Student: What are the two sequences?

Tutor: The target, an acyl carrier protein from Pseudomonas: MADPHSEMVIRCIVERLGLDRPPPVETRLIDLGMDSLDIVELLEDINKETGETISVKAISEGTTVSQLTALTRVQ

The starting nanobody: QVQLVETGGGLVQAGGSLRLSCAASGNTDGIDIMGWYRQAPGKQRELVAAINTGGRTVYADSVQGRFTISRDNAKNAVYLQMNSLTPEDTAVYFCNAYDFYGANSWEFDQYWGQGTQVTVSS

The predicted pose of the binder on its target:
């Protein structure tokens, strides 16, 4: 995990959810126990860090941690 | 189609209070999250507060303890009580709603109000 974008996203997840350790990057966000408000808050944290705007429409039940990090890179 | 109508913005002295209201109309059956964002000149729009149908709330750190969000699920209305206002709270405040479509609780559309100006003078 040397990519700064991936590290930032994982930090936001760990901090928002109070996790003891980073989740595997293949973990689906829904499997972390996140509800709809958790997603809204997480995206807000990430958008504030990056200056970009990731739409909630880009997120689905199948979205993994690794896919979320890819969204931060594709712009 | 969902329409959001905001009321309650205006000019207020520092230390004062203001209450924003927003009502959703149209096809509101799928709305789960309602909330408020704000945008000051030259800055990014930021989340202020949000609330889901179950009453769980979230707040930006900068407003925690000063602002209270509440909702009336029957009316699809959300309210933001803003206390202890400072000039840093000056912004256009936008009502926002997340509307579910389909069977998956993670498939959302997002709707925005037109915005209401809040100006806090010193």
């Amino acid at each position: 995990m040397a990519d700064p974008h991936s590290e930032m996203v994982i930090r936001c997840i760990v901090e928002r959810l109070g996790l003891d350790r980073p989740p595997p990057v293949e973990t689906r966000l829904i499997d972390l126990g996140m509800d709809s408000l958790d997603i809204v808050e997480l995206l807000e944290d990430i958008n504030k860090e990056t200056g970009e705007t990731i739409s909630v429409k880009a997120i689905s039940e199948g979205t993994t941690v690794s896919q979320l990090t890819a969204l931060t890179r594709v712009q | 189609q969902v329409q959001l109508v905001e009321t309650g913005g205006g000019l207020v002295q520092a230390g004062g209070s203001l209450r924003l209201s927003c009502a959703a109309s149209g096809n509101t059956d799928g709305i789960d999250i309602m909330g408020w964002y704000r945008q000051a000149p030259g800055k990014q729009r930021e989340l202020v507060a949000a609330i889901n149908t179950g009453g769980r709330t979230v707040y930006a750190d900068s407003v925690q303890g000063r602002f209270t969000i509440s909702r009336d699920n029957a009316k699809n209305a959300v309210y933001l009580q803003m206390n202890s206002l400072t000039p840093e709270d000056t912004a256009v405040y936008f009502c926002n709603a997340y509307d579910f479509y389909g069977a998956n609780s993670w498939e959302f559309d997002q709707y925005w109000g037109q915005g209401t100006q809040v100006t806090v003078s010193s």

Student: Where is the site?

Tutor: It centres on the target's helical stretch from S36 to K48, where acidic residues flank the hydrophobic L37, I39 and V40, and extends along G51 to E61. Numbering is sequential in each chain, with no antibody scheme. All structures and binding effects here are a model's plausible guesses, not measurements.

Student: What does F108Y do in the nanobody's CDR3?

Tutor: Predicted binding is about the same, so the start remains the baseline. Neither version has a reliable placement on the target, leaving the added hydroxyl hard to interpret.

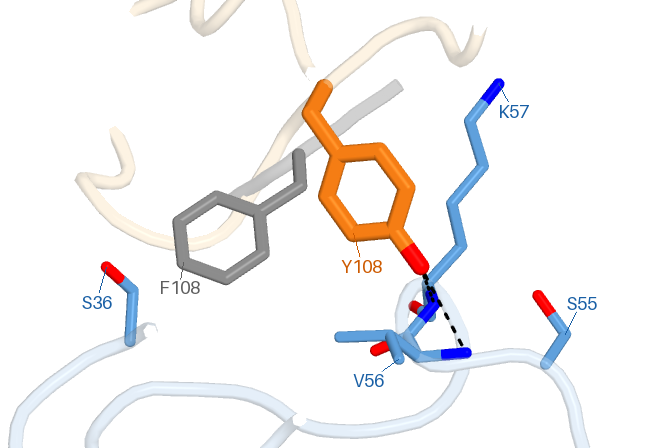
F108Y near target S36, S55, V56 and K57, with the old side chain gray, the new one orange and target residues blue. Dashes in these pictures mark polar contacts in a single prediction; the description keeps to bonds found in a majority of the models.

Student: And R56W, in CDR2?

Tutor: It is predicted to bind worse and is dropped. A positive charge gives way to a bulky ring, but with both placements uncertain, contacts cannot explain the loss.

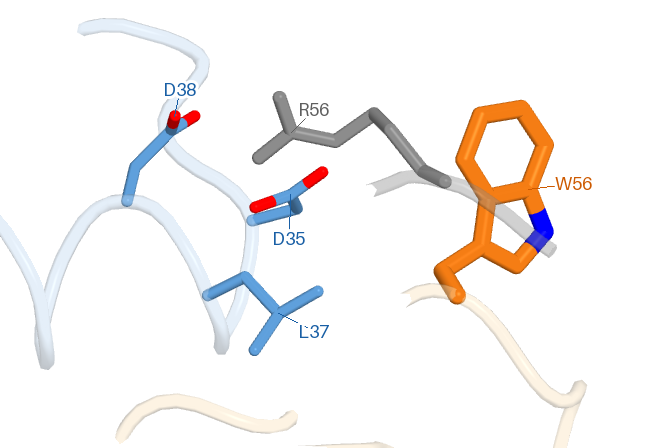
R56W near target D35, L37 and D38.

Student: What about F100Y, in CDR3?

Tutor: The prediction hardly moves, and the baseline stays. The tyrosine finds no lasting partner on the target.

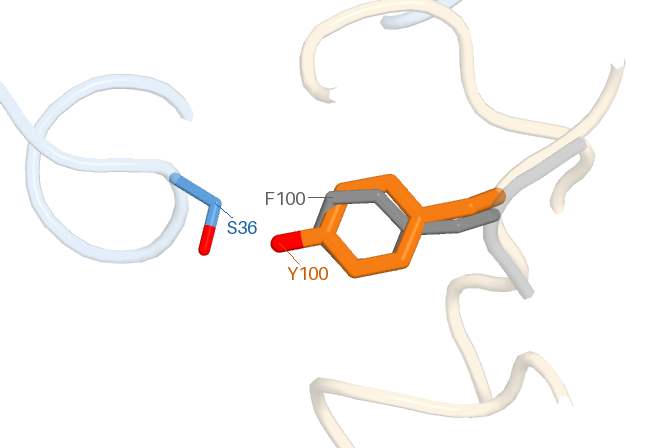
F100Y beside target S36.

Student: How does W106F+Q110E fare, both in CDR3?

Tutor: This variant is predicted to bind more tightly and becomes the baseline. It settles into a definite position, with F106 against target S60, while E110 hydrogen-bonds to target S55 and rests against K57. A smaller ring may fit more easily, and an acid may suit the nearby lysine, but their effects cannot be separated.

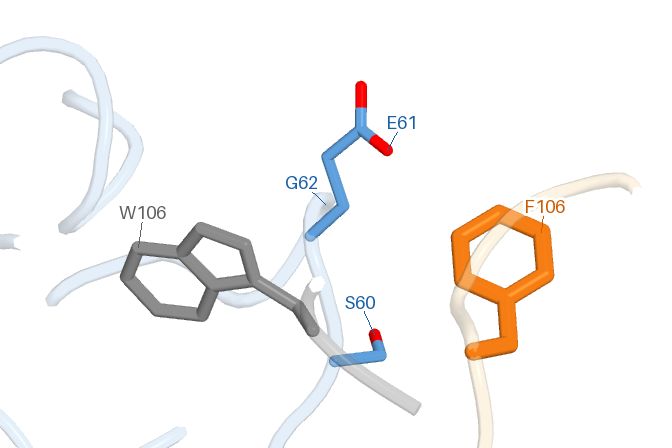
W106F near target S60, E61 and G62, with the old binder laid onto the new pose.

Student: What of I33T+Y59E+F100Y, one replacement in each CDR?

Tutor: Binding is predicted to be similar, so none is kept. In CDR1, T33 trades isoleucine's packing against target S36 and L37 for a hydrogen bond to S36. In CDR2, E59 loses a faint contact with target E41. Where F100 met only target S36, Y100 also reaches D35 and I39 and bonds to the M34 backbone. Gains and losses may cancel.

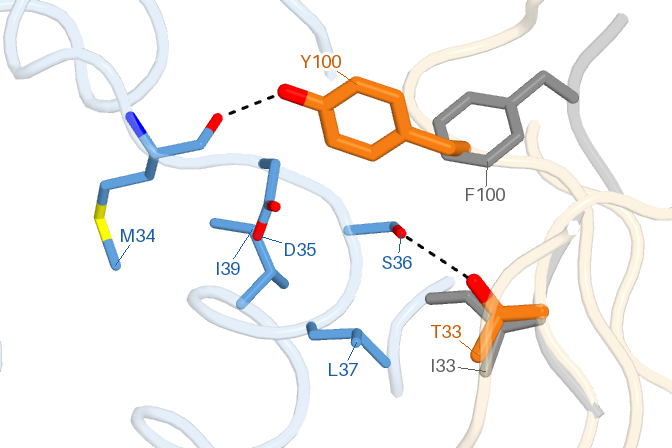
F100Y+I33T with target M34, D35, S36, L37 and I39, the old binder laid onto the new pose.

Student: And Y98V, in CDR3?

Tutor: It is predicted to bind better and is carried forward. Tyrosine lay against target V40 and V56, and valine keeps only V56. However, the nanobody's F108 now reaches target I39, F106 reaches E61, and framework Q44 meets G51. The smaller side chain probably lets its neighbours settle closer.

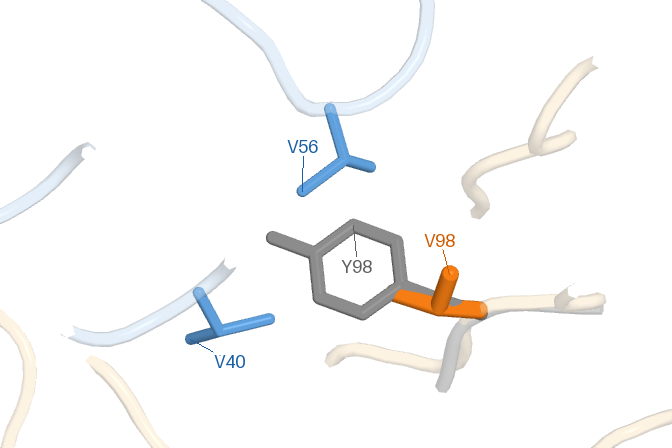
Y98V with target V40 and V56.

Student: What happens with R56K+S105R?

Tutor: Predicted binding stays level, and so does the baseline. R56 forms salt bridges with target D35 and D38, whereas lysine keeps only D35; both lean on L37. CDR3 position 105 holds no steady contact either way, though neighbouring N104 gains target I30 and E61, perhaps offsetting the lost bridge.

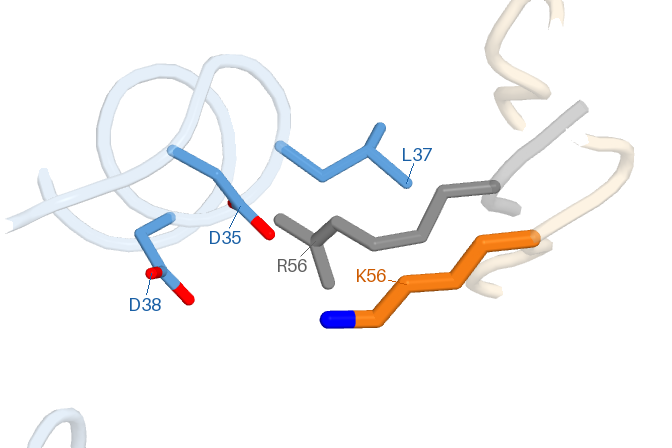
R56K with target D35, L37 and D38.

Student: What does F106Y do?

Tutor: It makes no real difference to predicted binding and is not kept. F106 lies against target E61, and their backbones hydrogen-bond. Tyrosine spreads across target I30, I39, S60 and E61 and bonds to the M34 backbone instead. Wider contact need not mean a better design.

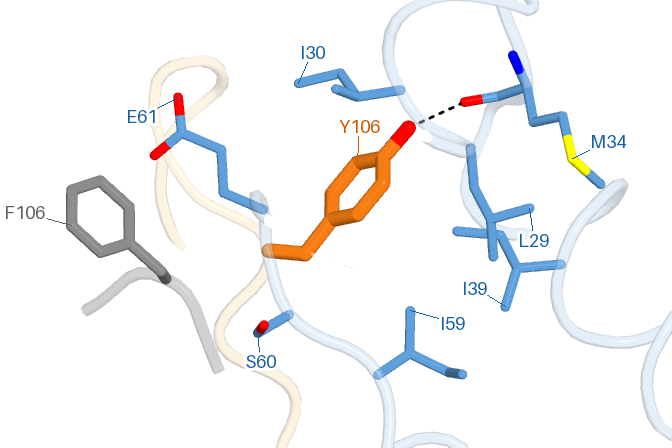
F106Y among target L29, I30, M34, I39, I59, S60 and E61.

Student: And I33L?

Tutor: The variant is predicted to bind more weakly, so isoleucine stays. Leucine retains target S36 and L37 and adds V40, so the contacts do not explain the loss. Isoleucine's branching near the backbone may suit this position better.

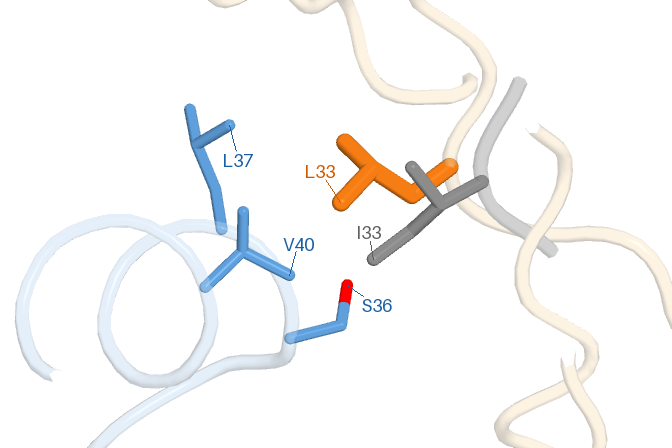
I33L with target S36, L37 and V40.

Student: How about I51T+V58L+D109L?

Tutor: It is predicted to bind far worse and is discarded. In CDR2, position 51 still grazes target L37, and 58 still meets L37 and E41. In CDR3, L109 loses aspartate's slight contact with target K57. The nanobody's R56 gains a salt bridge to target E41, but Q44 loses its hold on target N47, G51 and E52. That suggests a shifted binder, with no single replacement clearly responsible.

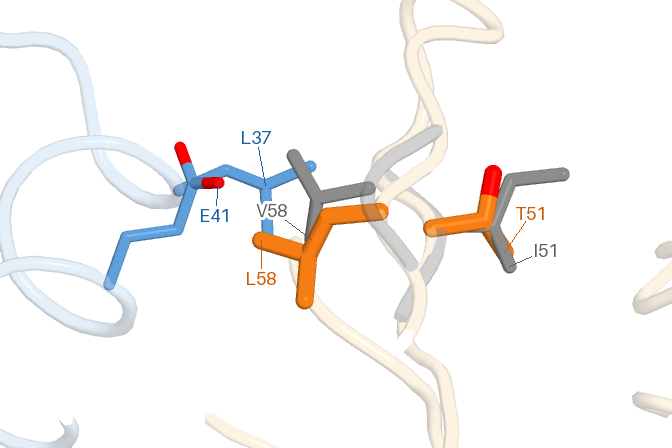
V58L+I51T with target L37 and E41.

Student: What comes of D32L+Y101D+E110Q?

Tutor: Much weaker binding is predicted, and the baseline stands. The variant no longer has a reliable placement. In the baseline, CDR1's D32 hydrogen-bonds to target S36 and E110 to S55, while CDR3's Y101 has no steady partner. Altering both bonding acids is a plausible cause, though D101 may contribute.

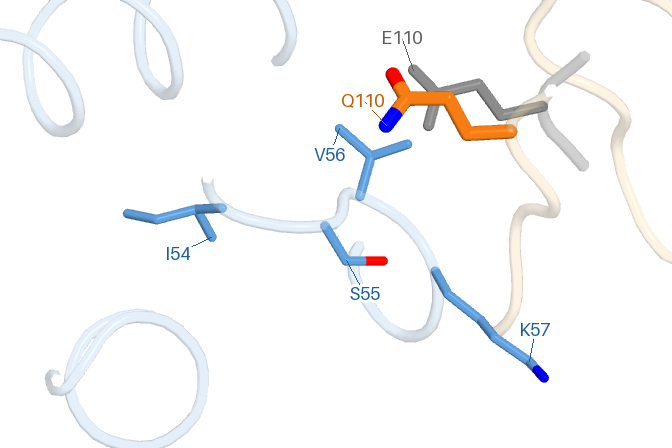
E110Q near target I54, S55, V56 and K57.

Student: And V58L+F106Y?

Tutor: This pair is predicted to bind worse and is set aside. L58 meets target L37 and E41 just as valine does, but Y106 loses target E61 and only brushes S60. Since F106Y alone is neutral, suspicion falls on leucine or on the combination.

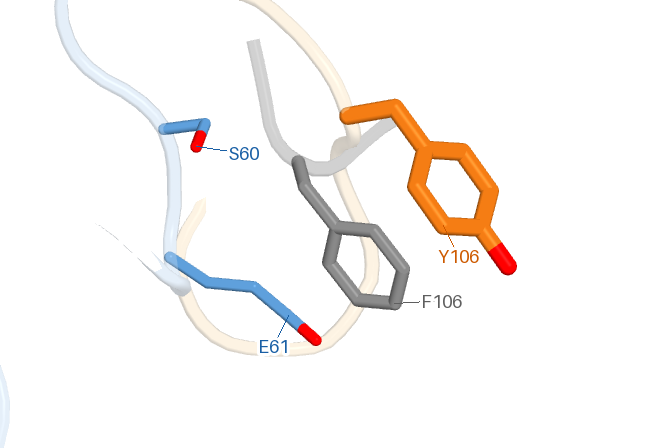
F106Y beside target S60 and E61.

Student: What about G30N+S105R, in CDR1 and CDR3?

Tutor: It is predicted to bind more tightly, making it the new baseline. Neither position holds a steady contact before or after. Yet the nanobody's N104 gains a hydrogen bond to target E61 and F106 reaches L29, while F100 leaves target S36. The benefit looks indirect, perhaps through loop shape. The N104 bond also appears in the earlier variant carrying S105R, a hint rather than proof.

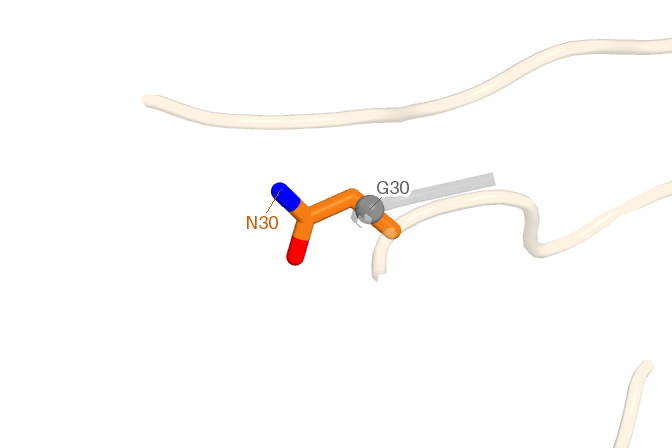
G30N, with no target residue close enough to be drawn.

Student: How does R56H+V58I+E107S do?

Tutor: Predicted binding is far weaker, so all three are dropped. H56 swaps the salt bridges to target D35 and D38 for a hydrogen bond to D35. I58 adds target L37 alongside E41, and CDR3's S107 only skims target I59 and S60, where glutamate rested against S60. The nanobody's Q44 again loses its grip, which may signal a wider shift.

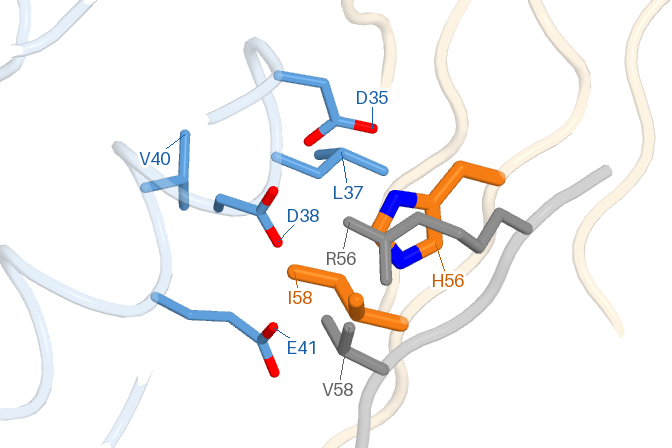
R56H+V58I with target D35, L37, D38, V40 and E41.

Student: And R56K+V58H+F100I?

Tutor: This variant is predicted to bind better and takes over as the baseline. H58 adds a hydrogen bond to target E41, which valine could only lean against. I100 regains target S36, and the nanobody's I33 reaches target V40. K56 keeps target L37 but has no salt bridges, so those appear dispensable here. A polar partner for the glutamate makes chemical sense, though histidine's share is not isolated.

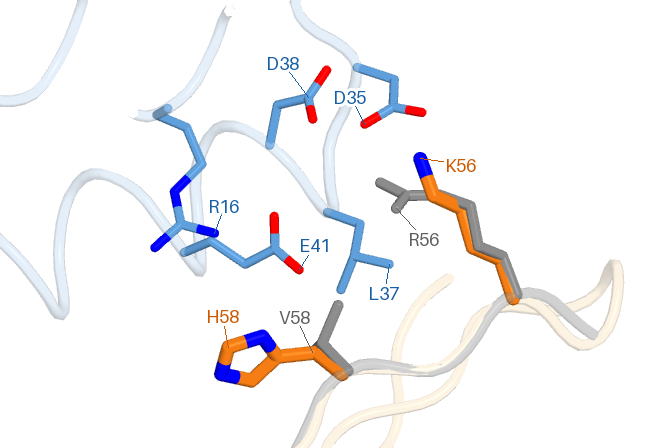
R56K+V58H with target R16, D35, L37, D38 and E41.

Student: What about I100Y+D109T?

Tutor: It is predicted to bind much more weakly and is not kept. Y100 loses target S36, and T109 grazes only K57, where aspartate also grazed V56. The nanobody's N104 lets go of target E61, and F106 of L29, suggesting a disturbed CDR3. Tyrosine at 100 is tolerated in earlier backgrounds, and both variants replacing D109 do badly, but neither changes D109 alone.

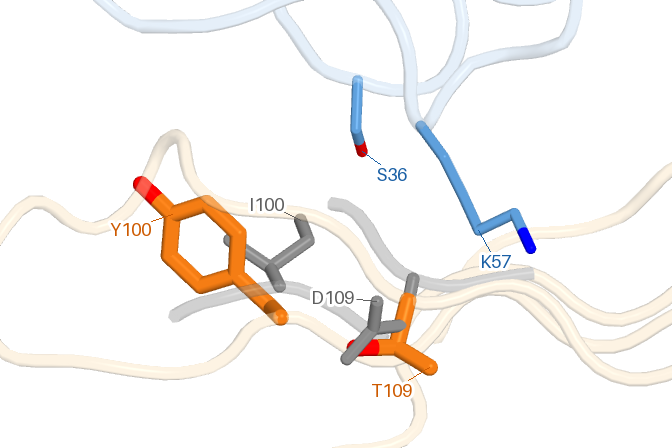
D109T+I100Y near target S36 and K57.

Student: Which design is best overall?

Tutor: The one carrying G30N+R56K+V58H+Y98V+F100I+S105R+W106F+Q110E. It is predicted to bind far better than the start, with a confidently modelled interface: QVQLVETGGGLVQAGGSLRLSCAASGNTDNIDIMGWYRQAPGKQRELVAAINTGGKTHYADSVQGRFTISRDNAKNAVYLQMNSLTPEDTAVYFCNAVDIYGANRFEFDEYWGQGTQVTVSS

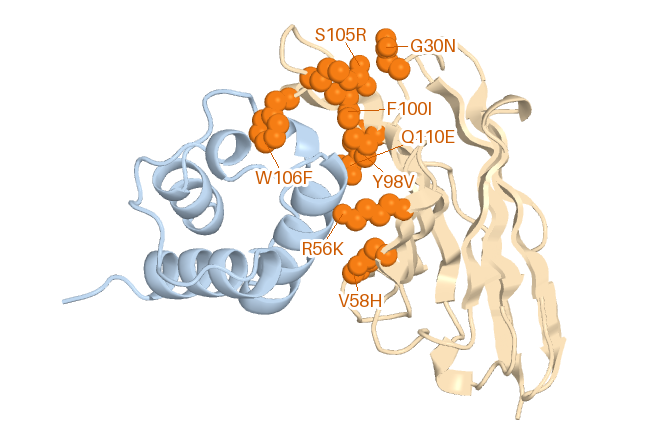
The whole final complex, target pale blue and binder pale orange, with side chains that differ from the start as orange spheres.

Student: So what does this target want from a binder?

Tutor: The predictions favor hydrophobic packing bordered by hydrogen bonds. In the nanobody, that means isoleucine at 33 against target S36, L37 and V40, a small valine at 98 against V56, and isoleucine at 100 against S36. Phenylalanine at 106 covers target L29, I30 and I39, and another at 108 covers V56 and I59.

Around these, they favor hydrogen-bonding side chains: the nanobody's D32 for target S36, H58 for E41, N104 for E61, E110 for S55, and framework Q44 for the backbone of N47 and E52.

They disfavor tryptophan at 56, leucine at 33 and tyrosine at 98. Less certainly, since the evidence comes from combined replacements, they warn against larger aliphatic residues at 58 and against removing the acids at 32, 107, 109 and 110.